# A nanobody against a Streptomyces DUF4242 protein

The target was a DUF4242 domain-containing protein from Streptomyces.

Target sequence: MYLVHARLRTVPPAEVPDDLREAARTGLCPADGVEHLAVHPQSADLFTLGFYLLSDSLEEAEQHAESVCRRLLAARALPESRLLGVGVPLMPVSLPDRWADSR

Starting nanobody, numbered sequentially along the chain: QVQLQESGGGLVQAGGSLRLSCAASGRTFSTLVMGWFRQAPGKEREFVAAVSRSGGSTYYADSVKGRFTISRDNAKNTVFLQMNSLKPEDTAVYYCAGNKENFHYFEDEFYDYWGKGTQVTVSS

Co-folded model of the target and the binder:
């Protein structure tokens, strides 16, 4: 299980919607292969998605996260945004059976 | 502080290959995510490729996937860009860049250190 962060900025600059978490999760489909999606608003126009992925390698997980993130943008499941980058958080997490996206 | 110096640019025929090198000075090279960007005349600087601190993870712009390979040698403080099947649209100044976060940014604004660039010209 890998946790991969994708960081995005709204374009044009606009406040991140209050329903971002619900909209992003509703936009996922089974073919995306995402076990869980965490959503972290960070500032007015900046937010982070956390993808929990079953991949064979970190490189596969990072590429998988980028691919799903771009699909969600194309499907308009996210506010119009620019994908700034992908990476791994400093503290890896185990698979959450009761994960609450409160961070 | 890190200082970056690119080399290996030049003139090459379409379909040819070049290998760019970026030598880093300073003791913190292995703590940086390294990348290559390029800028053609009259265009914005664009992302080409990035490589993790260890070299285990790589990212490529769609326009170069399958043709370009980024790699690094932390013992020699060097990052490389192998460019194969070159096209005239690959003509640009190529920049080596490093960022202090363990994060593969696709935007130049997040990179902390920059080389001076090396010219690559691909003739038809």

All structures here were modelled rather than measured, and every verdict on binding is a prediction drawn from those models.

## CDR3 along the target's strands

Round 1 made F103M and F106G in the nanobody. F103 lay against target H5, R7 and G85 through G87, while F106 touched target E66 and L83 through G85, pairing backbones with L84. The mutations were predicted to weaken binding greatly. No reliable pose emerged, though glycine presumably left a gap where a ring had been.

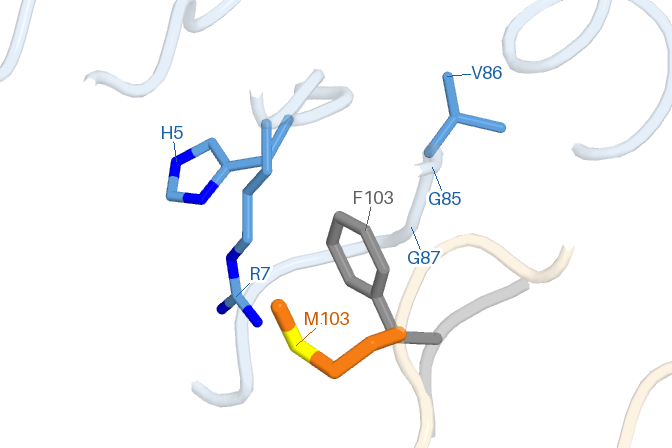
F103M overlaid on the earlier pose near target H5, R7 and V86, with the old side chain gray, the new one orange and target residues blue. The close-ups each come from a single predicted structure, whose polar contacts are dashed; the text counts only contacts that most of the models share.

Round 2 combined N102Y and E107I. N102 only grazed target G87 and V88, whereas E107 formed a salt bridge with target R82 and touched L84. The variant came out behind in the prediction. Its placement was uncertain, but isoleucine cannot pair with arginine's charge, a plausible cost.

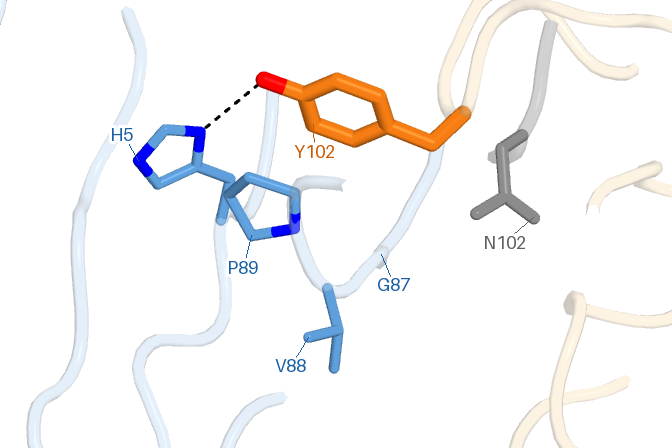
N102Y beside target G87, V88 and P89.

Round 3 tried H104Y and F106L, at positions whose backbones hydrogen-bonded to target V86 and L84, respectively. Predicted binding fell sharply. With no trustworthy pose, I could only suspect that branched leucine was a poor substitute for a flat ring.

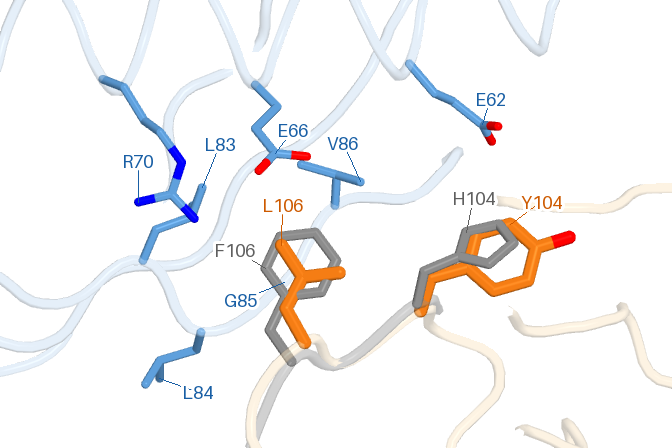
F106L and H104Y near target E62, E66 and L83 through V86.

Round 4 introduced E101I and Y105R. E101 made a salt bridge with target R7, and Y105 hydrogen-bonded to that arginine and touched target L84. The design came out far behind in the prediction. It had no settled pose, but removing an acid and adding a positive charge beside an arginine was probably unfavorable.

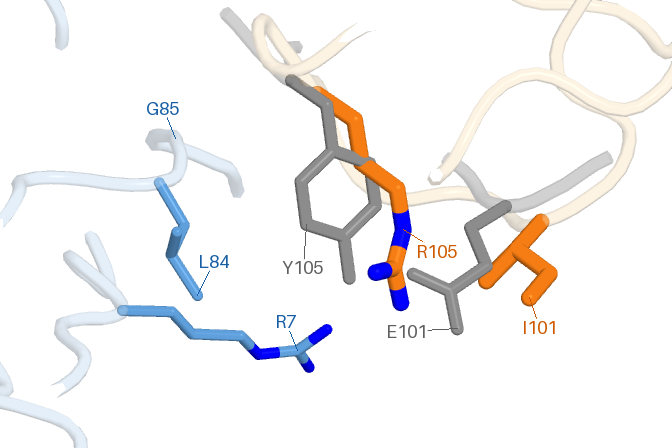
Y105R and E101I overlaid on the earlier pose, by target R7, L84 and G85.

Round 5 paired F103L, at the ring covering target H5 and R7, with E109R, at the acid bridging to target R9. This was predicted to weaken binding substantially. The geometry was unresolved, although repulsion between arginines may have contributed.

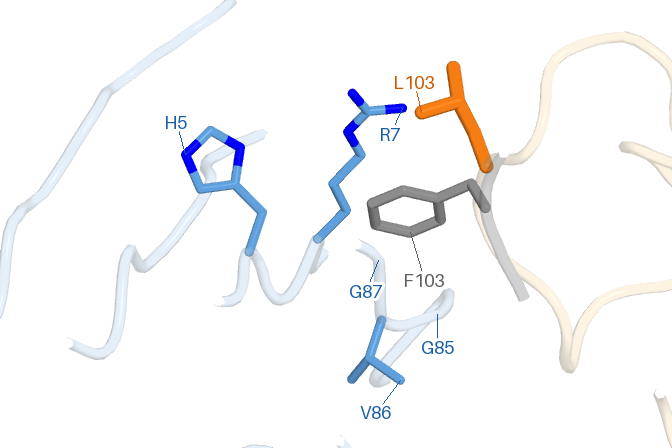
F103L overlaid on the earlier pose, against target H5, R7 and G85 through G87.

Round 6 made F103W and H104R, changing neighbors that met target V86 through side chain and backbone, respectively. The pair came out behind in the prediction, with no dependable structure to explain why. The starting nanobody remained the current lead.

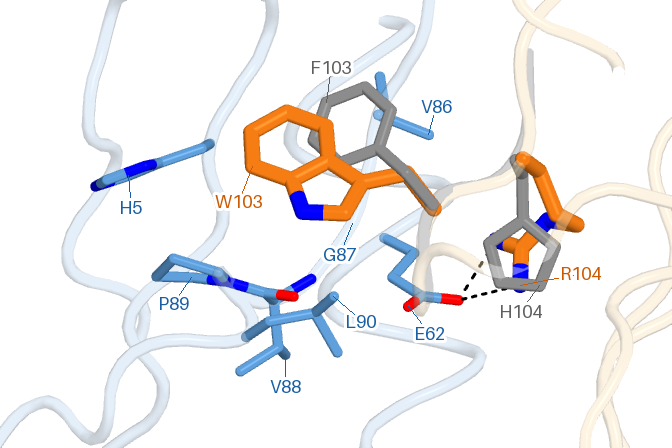
F103W and H104R near target H5, E62 and V86 through L90.

## CDR2, the helix and the adjoining strand

Round 7 brought T58H and H104F. T58 hydrogen-bonded to E59 on the target's helix, and H104 held target V86 through the backbone. The mutations were predicted to strengthen binding, and both entered the current lead. H58 still bonded to target E59, and its backbone now bonded to E59 and Q63. F104 kept the backbone pairing and rested against target E62 and V86. Either the added bonding or the added packing could explain the gain.

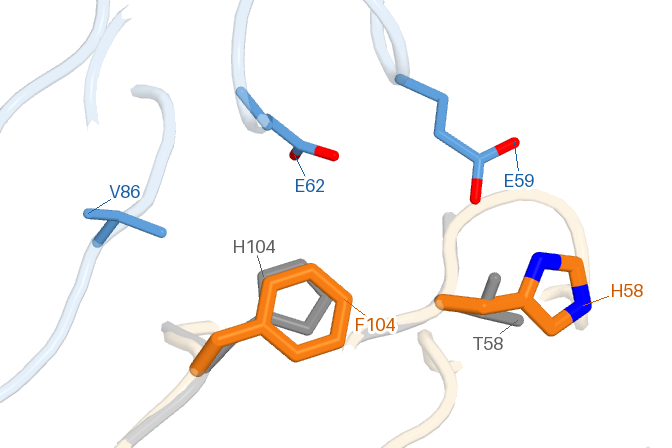
H104F and T58H with target E59, E62 and V86.

Round 8 tested R53W and Y59F. R53 brushed target L90, while Y59 lay across target E62, Q63, E66 and V86 and hydrogen-bonded to the E62 backbone. The design came out far ahead in the prediction and became the current lead. F59 kept the packing without the hydrogen bond, W53 made no lasting contact, and binder Y105 settled against target R7. Perhaps burying the hydroxyl had cost more than its bond repaid, or losing R53's charge helped; the contacts did not decide it.

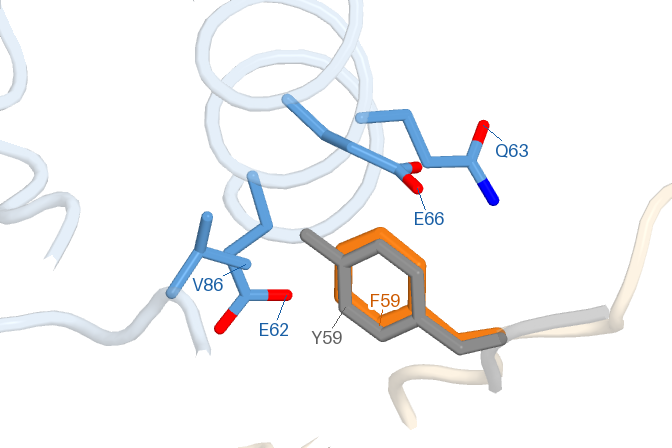
Y59F against target E62, Q63, E66 and V86.

Round 9 made S57Y and F106K. S57 touched target E59 and hydrogen-bonded to E62, and the F106 ring sat among target E66, L83, G85 and V86. Binding was predicted to weaken greatly. No convincing pose was found; burying lysine's charge or crowding the helix with tyrosine could each have hurt.

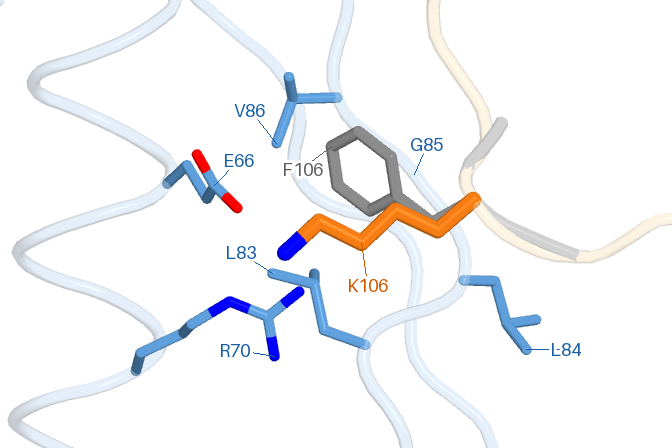
F106K overlaid on the earlier pose, among target E66, R70 and L83 through V86.

Round 10 combined F103W, over target H5, R7 and G85 through G87, with D108E, where there was no stable contact. It came out behind in the prediction. W103 touched the same residues, E108 remained free, and binder Y105 shifted its packing from target R7 to G85. These small differences did not clearly explain the loss.

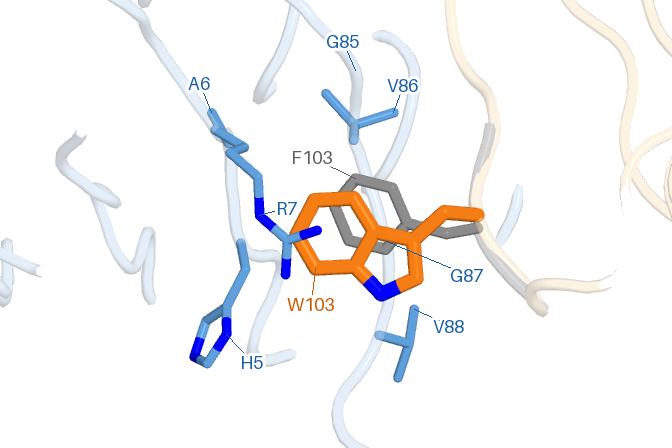
F103W over target H5 through R7 and G85 through V88.

Round 11 introduced L32M in CDR1 and G55T in CDR2, neither position having a persistent target contact. The pair was predicted to strengthen binding and joined the current lead. T55 now leaned on target L58, while M32 stayed out of contact. The small hydrophobic contact seemed the likelier cause, though the mutations were not separated.

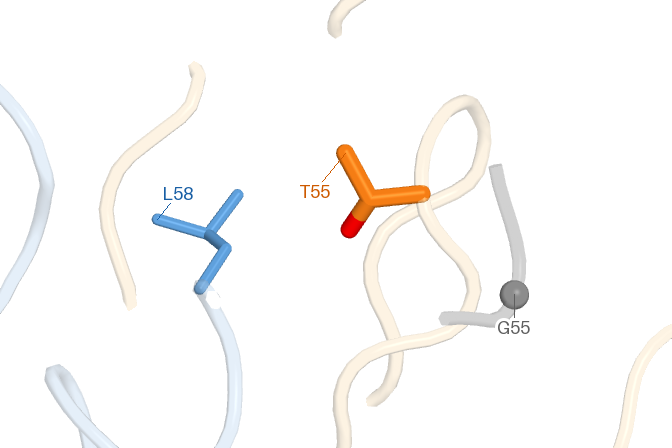
G55T beside target L58, with the old binder overlaid on the new pose.

Round 12 tried S57G and F104M. S57 engaged target E59 and E62, and F104 covered target V86. The variant came out behind in the prediction. G57 scarcely reached the helix, and M104 retained only its backbone pairing. New hydrogen bonds from binder T55 to target E62 and binder N102 to target V88 apparently did not compensate.

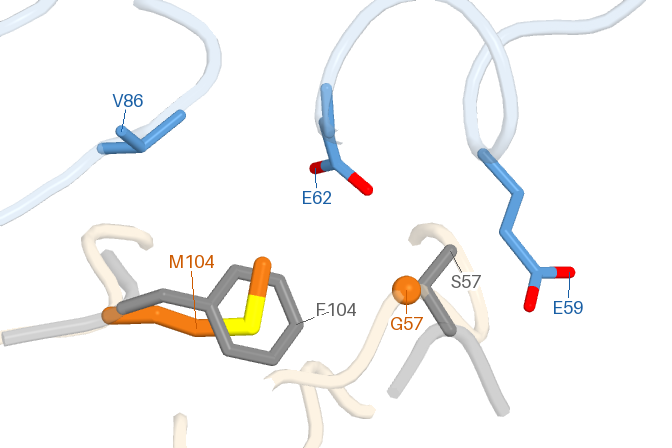
F104M and S57G near target E59, E62 and V86.

## The central contacts and their polar rim

Round 13 made F103N and E109Y, replacing the ring over target H5 and R7 and the acid paired with target R9. Predicted binding dropped steeply. N103 merely skimmed target V86 and G87, Y109 offered R9 a hydrogen bond instead of a salt bridge, and binder E101 lost its bridge to R7. Lost packing and lost charge pairing probably added up.

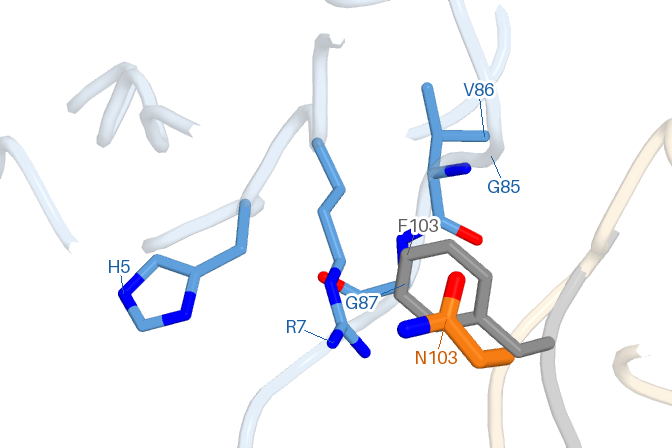
F103N by target H5, R7 and G85 through G87.

Round 14 tested F59H and F106S, at rings that both touched target E66, with F59 mainly on the helix and F106 mainly on the strand. The design came out far behind in the prediction. Both replacements made only glancing contact, suggesting that smaller polar groups could not cover this surface.

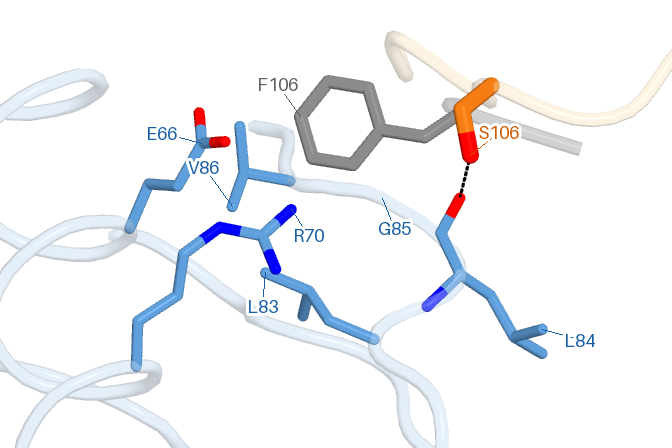
F106S among target E66, R70 and L83 through V86.

Round 15 paired T55S, at the contact with target L58, with F103Q, over target H5, R7 and G85 through G87. Predicted binding was essentially unchanged, and the current lead was retained. S55 hardly reached L58, but Q103 lay against R7 and G87 and hydrogen-bonded to the G87 backbone. Binder T31, E101 and N102 picked up target L90, P96 and V88, respectively. These gains may have offset the missing ring.

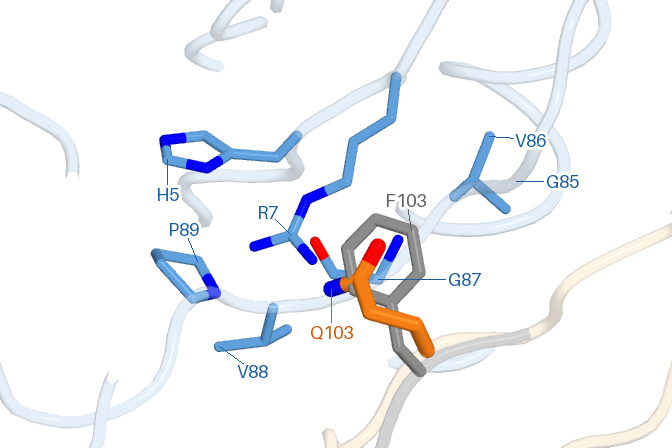
F103Q near target H5, R7 and G85 through P89.

Round 16 introduced Y105E and E107Q. Y105 hydrogen-bonded to target R7 and W99, and E107 bridged to target R82. The mutations were predicted to weaken binding greatly. E105 formed a salt bridge with R7 but lost W99, while binder E101 lost its own bridge. Q107 touched R82 without pairing charges. The new acid seemed only to replace an existing partner of R7.

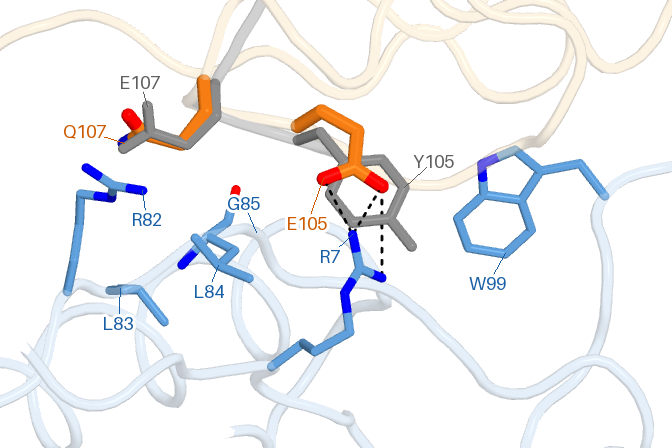
Y105E and E107Q with target R7, R82, L84 and W99.

Round 17 made F104M and F106W, at the rings on target V86 and between target E66 and L83. It came out far behind in the prediction. M104 lost its side-chain packing, yet W106 kept its contacts, reached V86 and hydrogen-bonded to the L83 backbone. Binder H58 lost its bond to target Q63. The contacts hardly explained so large a loss, though tryptophan's bulk may have strained the fit.

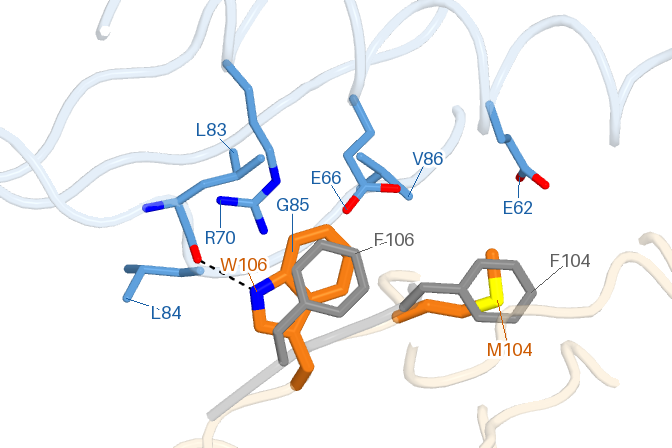
F106W and F104M near target E62, E66 and L83 through V86.

Round 18 restored starting residues with T55G and H58T, where T55 touched target L58 and H58 bonded to target E59 and Q63. This was predicted to weaken binding. T58 kept the backbone bonds, so the loss probably reflected the missing L58 contact, the missing side-chain bond to E59, or both.

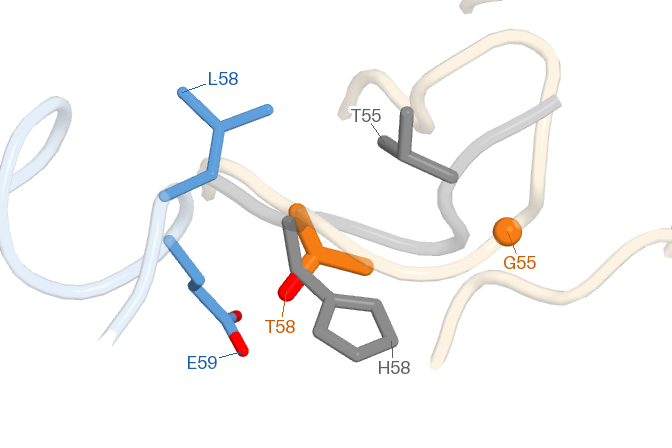
H58T and T55G beside target L58 and E59.

Round 19 tried F104L and Y105F, where F104 covered target V86 and Y105 bonded to target R7 and W99. The variant came out behind in the prediction. L104 kept only its backbone pairing, and F105 still rested on R7 but lacked the hydroxyl's hydrogen bonds. Either loss could have mattered.

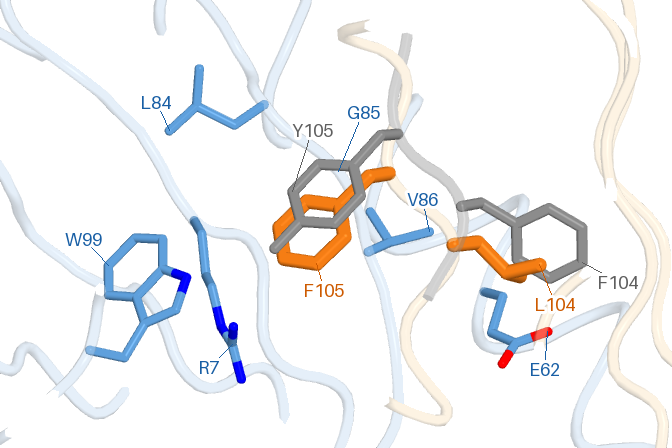
F104L and Y105F with target R7, V86 and W99.

## The interface as a whole

The best design came from round 11 and carried L32M, R53W, G55T, T58H, Y59F and H104F. It came out far ahead of the start in the prediction, with a confidently modelled interface.

Final sequence: QVQLQESGGGLVQAGGSLRLSCAASGRTFSTMVMGWFRQAPGKEREFVAAVSWSTGSHFYADSVKGRFTISRDNAKNTVFLQMNSLKPEDTAVYYCAGNKENFFYFEDEFYDYWGKGTQVTVSS

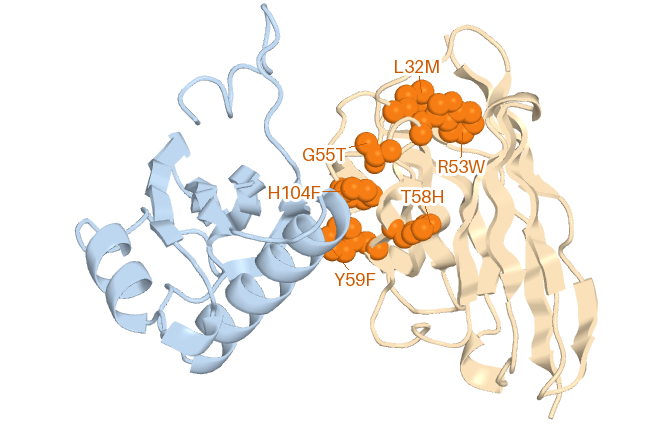
The final complex, with the target pale blue, the binder pale orange and side chains that differ from the start as orange spheres.

The predictions favored a CDR3 that paired backbones with target L84 and V86, with phenylalanine at binder positions 106 and 104. Every variant replacing F106 fell far behind, although each carried a second mutation. Methionine and leucine at 104 lost the packing on V86. Binder position 103 suited phenylalanine, with glutamine the only alternative that held level.

Around this center, the predictions favored binder acids at 101, 107 and 109 facing target R7, R82 and R9, and tyrosine at 105 reaching target R7 and W99. Along the helix, they favored binder T55 on target L58, binder S57 and H58 bonding to target E62 and E59, and binder F59 spanning helix and strand. M32 and W53 had no demonstrated role. The changes to avoid, on these paired predictions, were removing or reversing the acidic charges, shrinking the ring at 59, and putting anything smaller, bulkier or charged at 106.